Substitutions in a nanobody against a Photobacterium DUF2982 domain-containing protein

Target, a DUF2982 domain-containing protein from Photobacterium (possibly a single domain): MLLATRYFNTSTMSFTLTFMHCQFHSHYGGWTTTWHNIAHIDHATLGSQGWHSSLPWIGIRLKSYDHFIQTICPRVASRILLEQRILLVMALKHSDSPNYQLEDILFDDSPFITQNGEQLLGLQAMLANRMRYNRELLGFDFFIADDVLDRPINDFIGLLRRYKAAAA

Starting nanobody, numbered sequentially: QVQLVESGGGLVQAGGSLRLSCAASGITDEIAVMGWYRQAPGKERELVAGIQLLIGKTYYADSVKGRFTISRDNAKNTVYLQMNSLKPEDTAVYYCAARLIGSLEIAYWGQGTQVTVSS

Computed backbone of the complex, before any changes:
Amino acid sequence: MLLATRYFNTSTMSFTLTFMHCQFHSHYGGWTTTWHNIAHIDHATLGSQGWHSSLPWIGIRLKSYDHFIQTICPRVASRILLEQRILLVMALKHSDSPNYQLEDILFDDSPFITQNGEQLLGLQAMLANRMRYNRELLGFDFFIADDVLDRPINDFIGLLRRYKAAAA
Amino acid sequence: QVQLVESGGGLVQAGGSLRLSCAASGITDEIAVMGWYRQAPGKERELVAGIQLLIGKTYYADSVKGRFTISRDNAKNTVYLQMNSLKPEDTAVYYCAARLIGSLEIAYWGQGTQVTVSS
Repeated sequence: MLLATRYFNTSTMSFTLTFMHCQFHSHYGGWTTTWHNIAHIDHATLGSQGWHSSLPWIGIRLKSYDHFIQTICPRVASRILLEQRILLVMALKHSDSPNYQLEDILFDDSPFITQNGEQLLGLQAMLANRMRYNRELLGFDFFIADDVLDRPINDFIGLLRRYKAAAA
Repeated sequence: QVQLVESGGGLVQAGGSLRLSCAASGITDEIAVMGWYRQAPGKERELVAGIQLLIGKTYYADSVKGRFTISRDNAKNTVYLQMNSLKPEDTAVYYCAARLIGSLEIAYWGQGTQVTVSS
């Protein structure tokens, strides 16, 4: 059984990794997900046939959006929408299917129906919609910037994967 | 691997309609987008319509909006292009295309089906 351990990048941002949960903390609040709700953890890349670029982000793909969106602090959800928009913008500029107007998808708040059949509205719907666009174009729902980590990206990915593997 | 097989092309008079089908087979779980491109002789291949399988959102080239409709079978792995009010300038080889989750490029192309619109 892994002990709960807190990891700090600066005095204002940290992670708490327990045997059940991955939690992010910041001045604006945080988010939480269970390890069982994480489908995939990897280094984010801008992927195209013929070329690939590593991005300074960890990608997270979830199994279900319900708990994550229902429990994330609204200020953190807003900051994800703003700070991580550059990933969606870059993906759109390099996509073979550039039919999206950026303004139509960047803050798309159309009602969203979760896997459990719950309807999300407003900011929660906007985050859910963003996560689906991110998944389509980048393979992940949301991201963790390297500048909030206490170690190099690949070392932190290894740490997260070890906790996920131990959570059985 | 994914294989895409188009059908439904042919010859039609201007103002008429055709319905194209694209069946995907193989390892299809990771398909994010399916769509249609076309290429007329001497011209570059251009996007016609697409559908995001994860979100269900559709998109169209300006030249076909209001006339063409992309849809998919609820049983999955097949998309259709309903082409109404056809014009001679719609004459082209139409290709089905698929893009995978997390990829920015078309990963798979069909062999193409000819659509010819006569005056």

All structures and changes in binding described here were predicted by computation rather than measured.

Round 1. Y59L replaced a nanobody CDR2 tyrosine that lay against target N99. Affinity was expected to stay about the same, and the starting design was retained. The variant could not be placed reliably on the target, so its contacts offered no explanation.

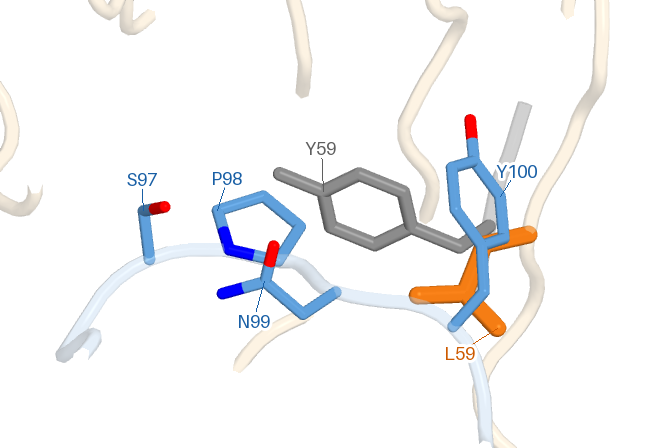
Y59L near target S97, P98, N99 and Y100, with the old side chain gray, the new one orange and target residues blue. Dashes in these pictures mark polar contacts in a single prediction; the text counts only contacts that most of the models share.

Round 2. L54R exchanged a CDR2 leucine that rested on target R135 and E136. The substitution was expected to reduce affinity and was dropped. No dependable pose emerged, although a positive charge beside target R135 may have been unfavorable.

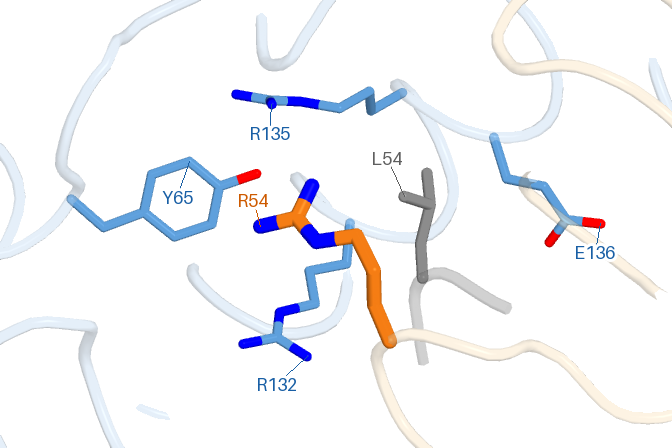
L54R beside target R132, R135 and E136.

Round 3. I106L altered a CDR3 residue whose backbone hydrogen-bonded to target D96. It was expected to enhance affinity and was carried forward. Leucine kept the bond and also packed against D96, perhaps because its different branching fitted this loop. Elsewhere, nanobody I55 reached target Y100, while nanobody Q52 lost its hydrogen bond to target E136.

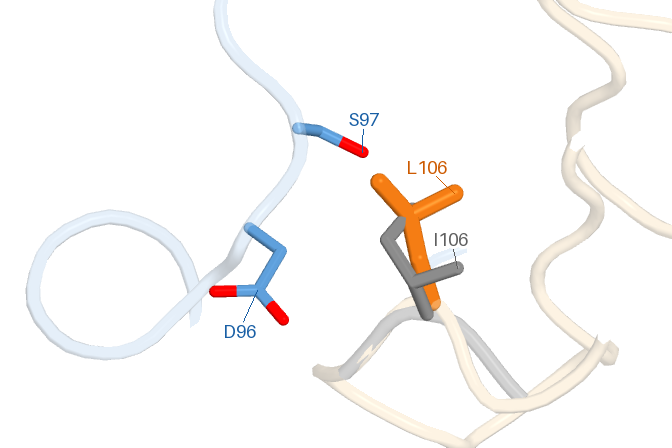
I106L beside target D96 and S97.

Round 4. S103R lengthened a CDR3 residue that only grazed target S48 and L137. By the model, binding was about as likely as before, and serine was retained. Arginine merely brushed target Q49, G50, E136 and L137, suggesting a peripheral position. Nanobody A32 lost contact with target E136.

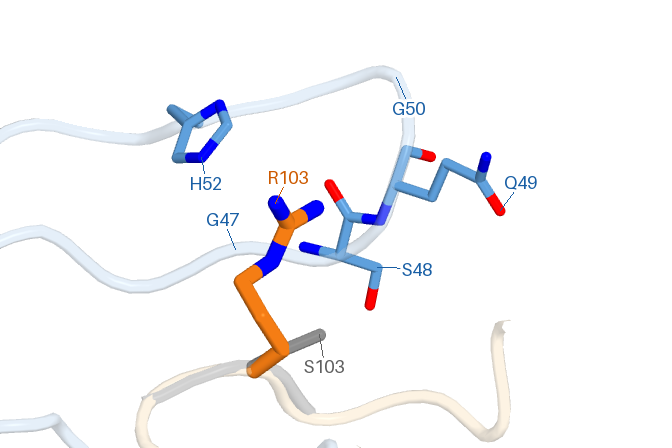
S103R with target G47, S48, Q49, G50 and H52.

Round 5. Q52R/L106I replaced a CDR2 glutamine that packed against and hydrogen-bonded to target Y100, and reverted the leucine at target D96. The pair was expected to enhance affinity and became the best design so far. R52 kept the Y100 interactions, hydrogen-bonded to the target P98 backbone and formed a salt bridge with target E136, whereas I106 made no persistent contact. This design differed from the start only by Q52R, so the net gain belonged to arginine, probably through its reach and charge.

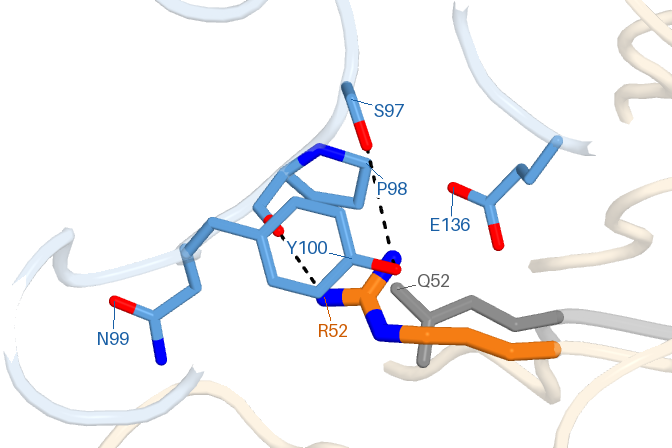
Q52R among target P98, N99, Y100 and E136.

Round 6. R52H/Y59W changed that arginine, which engaged target P98, Y100 and E136, and the tyrosine now resting on target P98. The variant was less likely to bind, by the model, and was set aside. It docked differently, with H52 hydrogen-bonded to target D42 and W59 against target G47, S48 and G50. Loss of the salt bridge may have contributed, but neither substitution was tested alone.

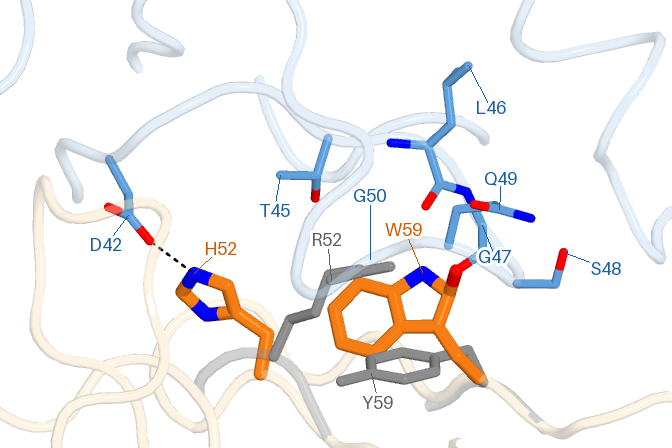
R52H/Y59W near target D42, G47, S48 and G50, with the previous binder superposed on the new pose.

Round 7. R52Y alone replaced the arginine linking target P98, Y100 and E136. A large reduction in affinity was expected, so arginine stayed. The model settled on no reliable pose; plausibly, a neutral ring could not replace the charge pairing with E136.

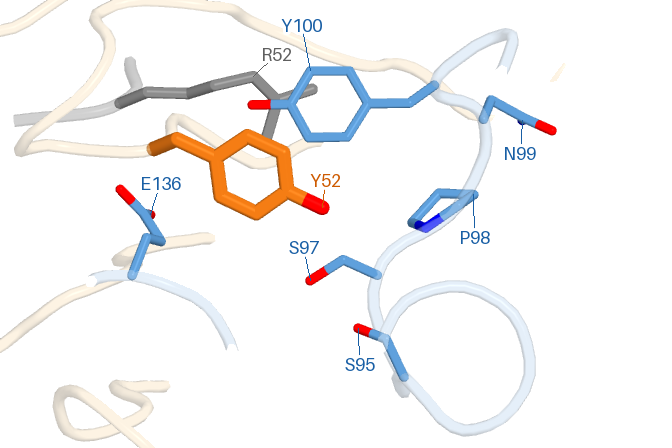
R52Y near target P98, N99, Y100 and E136.

Round 8. K57M/Y59H/S103H changed a CDR2 lysine salt-bridged to target D108, the tyrosine on target P98, and the serine skimming target E136 and L137. Together they were expected to reduce affinity and were not kept. M57 met target Y100 and H103 met target Q49, while H59 had no lasting partner. The new packing may not have compensated for the lost salt bridge.

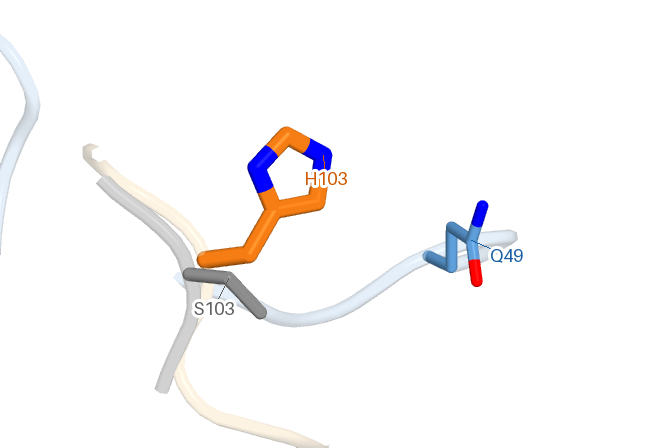
S103H beside target Q49.

Round 9. L53F/I55V/S103R altered a CDR2 leucine without a stable target contact, a CDR2 isoleucine against target R132 and Y133, and the serine near target E136 and L137. This variant was more likely to bind, by the model, and became the best design so far. F53 still lacked a partner, V55 kept the same neighbors, and R103 remained marginal. Nanobody L54 gained contact with target R132 and nanobody I106 with target D96, while nanobody R52 released target Y100 and nanobody E105 lost a hydrogen bond to target S48. The loops may have settled differently, but the contacts did not clearly explain the gain or single out a substitution.

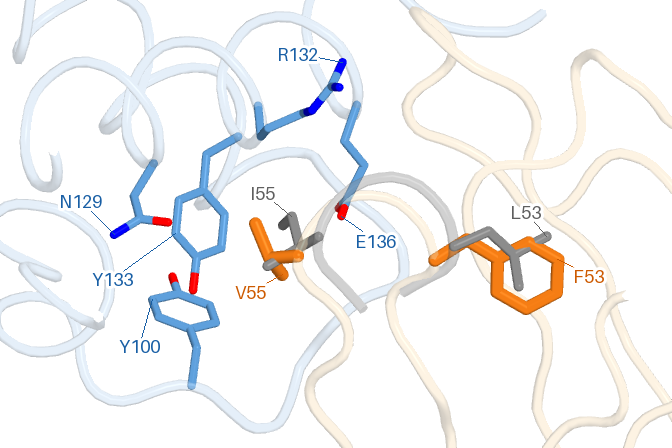
L53F/I55V with target Y100, R132, Y133 and E136.

Round 10. L54Y enlarged the leucine lying across target R132, R135 and E136. It was expected to reduce affinity sharply and was discarded. Tyrosine retained only R135. Despite some new contacts elsewhere, nanobody G102 lost its backbone hydrogen bond to target R135, and nanobody K57 its bond to target S110. The ring was probably too bulky for this helical surface.

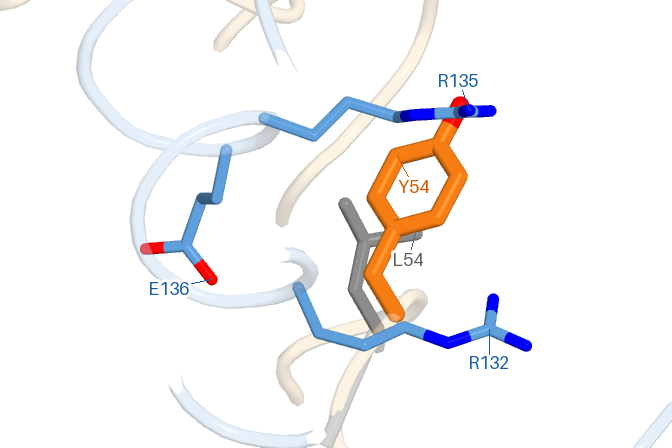
L54Y beside target R132, R135 and E136.

Round 11. R52Y was tried in the updated background, where arginine packed against and salt-bridged target E136. Binding was again far less likely, by the model, and arginine was retained. Tyrosine hydrogen-bonded to target N99 and touched Y100 but no longer engaged E136, and nanobody A32, L47 and L54 each lost packing. Neutral contacts with the target loop apparently could not stand in for the salt bridge.

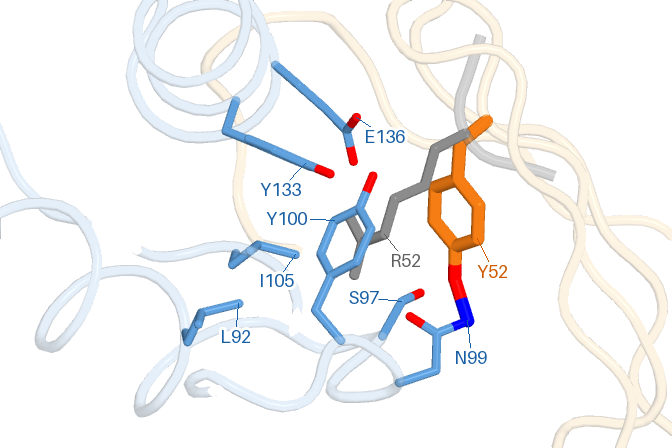
R52Y with target N99, Y100, Y133 and E136.

Round 12. I101Y/I106K replaced CDR3 isoleucines that lay against target R135 and D96, respectively. The pair was expected to reduce affinity greatly and was dropped. The nanobody adopted another pose, with Y101 on target H40, G139 and F140 and K106 lacking a regular partner. Lysine thus formed no salt bridge with D96, though either substitution could have caused the shift.

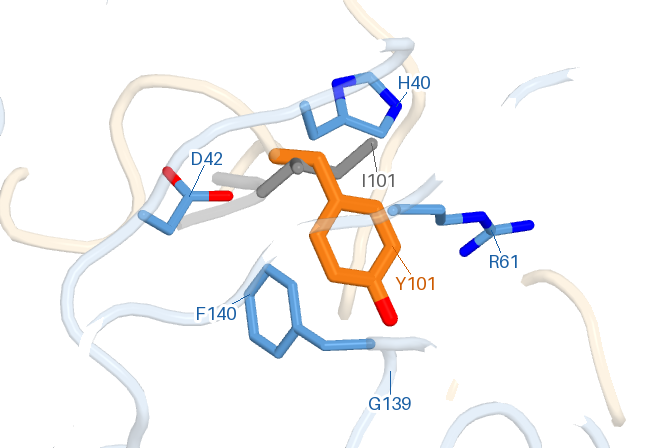
I101Y near target H40, G139 and F140, with the previous binder superposed on the new pose.

Round 13. L54D/G102D/R103H changed the leucine on target R132, R135 and E136, a CDR3 glycine bonded backbone to backbone with target R135 and E136, and the arginine grazing target Q49, E136 and L137. By the model, the variant was much less likely to bind, and it was not kept. Its placement was uncertain. The aspartates may have been repelled by target E136, or the loop may have needed glycine's flexibility.

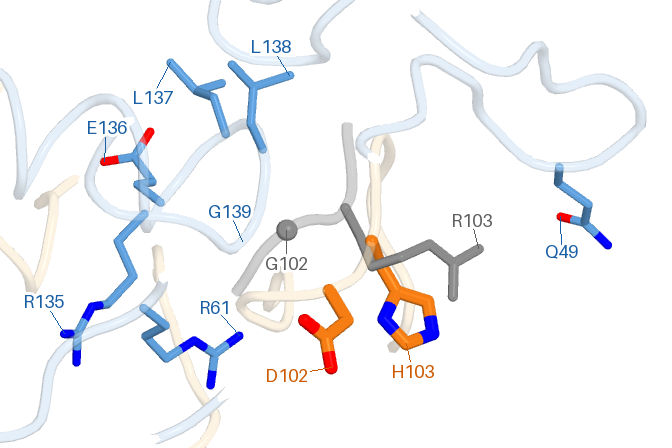
G102D/R103H near target R135, E136 and L137, with the variant superposed on the earlier pose.

Round 14. K57L removed the lysine that salt-bridged target D108 and hydrogen-bonded to target S110. This was expected to reduce affinity substantially, so lysine remained. Leucine found no consistent contact, and nanobody L54, G102 and I106 also lost interactions, although nanobody E30 paired with target R61. The lysine's charged tip probably anchored CDR2 to this polar patch.

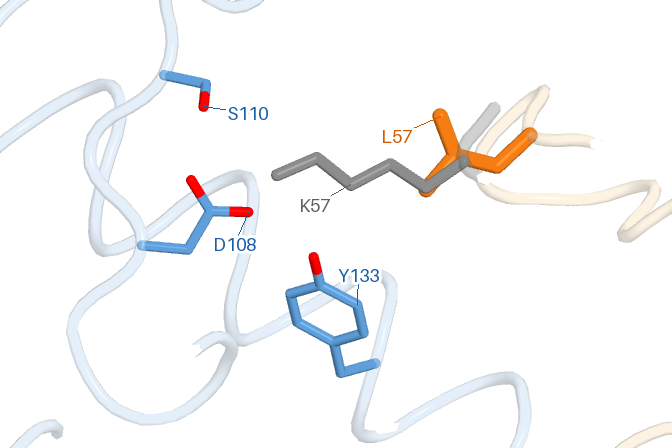
K57L near target D108, S110 and Y133.

Round 15. V55D/L104S replaced the valine on target R132 and Y133 and a CDR3 leucine nestled among target L46, A91, H94, S95 and L137, its backbone bonded to D96. The variant was less likely to bind, by the model, and was set aside. In an altered pose, D55 and S104 made only glancing contacts. Polar side chains were presumably poor replacements for hydrophobic packing, though their effects could not be separated.

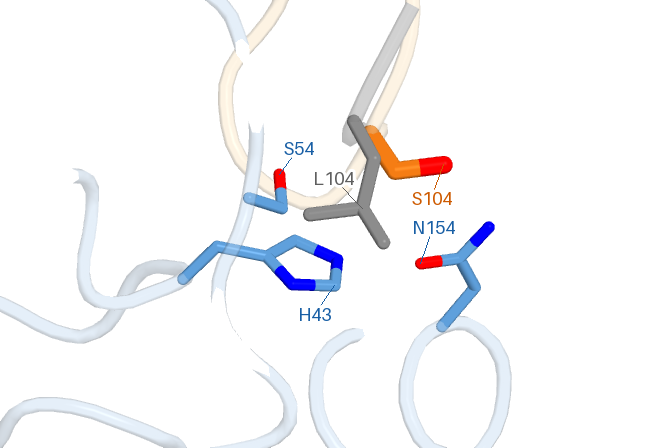
L104S near target H43, S54 and N154, with the previous binder superposed on the new pose.

Round 16. E30K/L104T changed a CDR1 glutamate that brushed target R61 and the leucine in the pocket around target L46, A91 and L137. Affinity was expected to fall steeply, and neither was kept. K30 had no stable partner. T104 kept the D96 bond, touched target H94 and S95 and hydrogen-bonded to the H94 backbone, but lost L46, A91 and L137. An underfilled pocket, repulsion from target R61, or both could have been responsible.

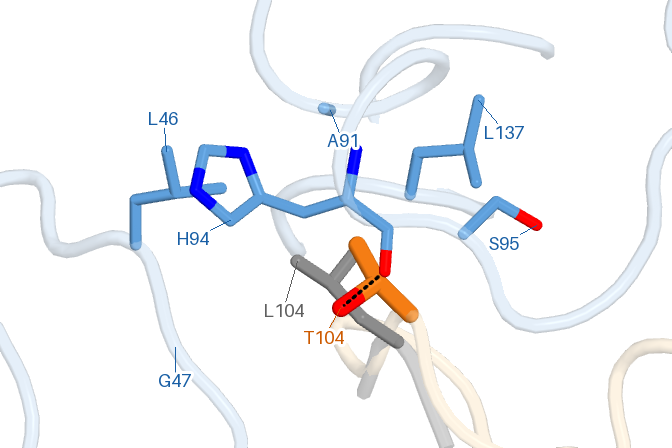
L104T among target L46, A91, H94, S95 and L137.

Round 17. L54I/Y59F/L104F altered the leucine on target R132, R135 and E136, the tyrosine lightly touching target N99, and the same pocket leucine. The combination was expected to reduce affinity and was not adopted. I54 kept its neighbors and added a backbone hydrogen bond to target R132, while F59 grazed target P98. F104 gained target G47 but lost L137 and the D96 bond, and nanobody A32 and V33 left target E136. The larger ring may have displaced CDR3, although no variant isolated it.

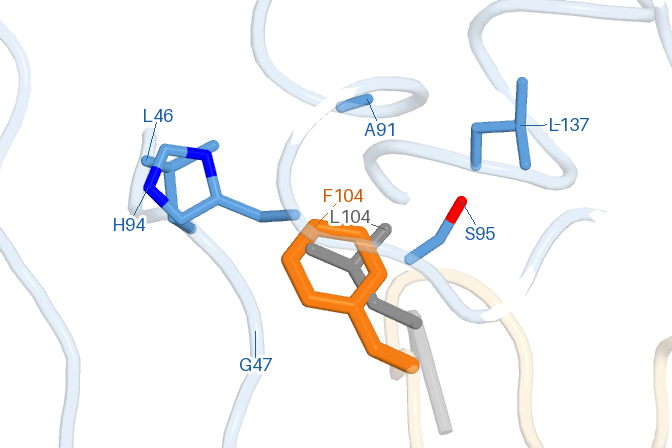
L104F among target L46, G47, A91, H94 and L137.

The best design overall came from round 9 and carried Q52R/L53F/I55V/S103R relative to the start. By the model, it was far more likely to bind than the starting nanobody, and its interface was predicted with confidence.

Final nanobody: QVQLVESGGGLVQAGGSLRLSCAASGITDEIAVMGWYRQAPGKERELVAGIRFLVGKTYYADSVKGRFTISRDNAKNTVYLQMNSLKPEDTAVYYCAARLIGRLEIAYWGQGTQVTVSS

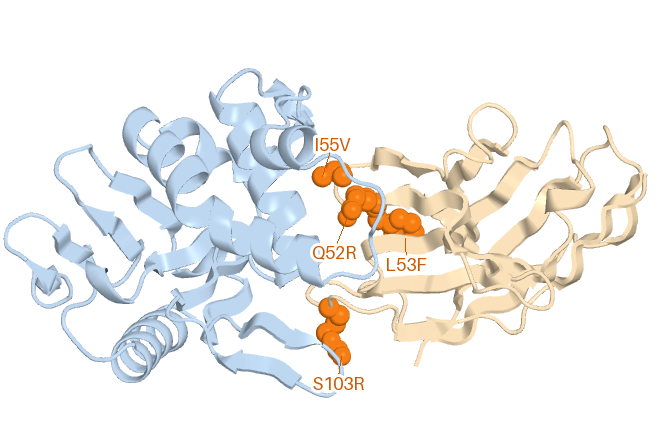
The final complex, with the target pale blue, the nanobody pale orange and side chains that differ from the start as orange spheres.

The predictions favored positive side chains facing the target's acidic residues: nanobody R52, alongside the unchanged R99, at target E136, and nanobody K57 at target D108 and S110. They also favored moderately sized aliphatic residues, with nanobody L54, V55 and I101 on the target helix spanning R132 to E136, and nanobody L104 in the pocket lined by target L46, A91, H94, S95 and L137. Backbone hydrogen bonds secured CDR3, from G102 to target R135 and E136 and from L104 and I106 to target D96. Nanobody positions 59 and 103 each tolerated the one substitution tested there alone. The clearest changes to avoid were tyrosine at 52, leucine at 57, and tyrosine or arginine at 54. Polar or aromatic residues at 104, aspartates facing the target helix, and I101Y/I106K were also disfavored, but on evidence from combined substitutions only.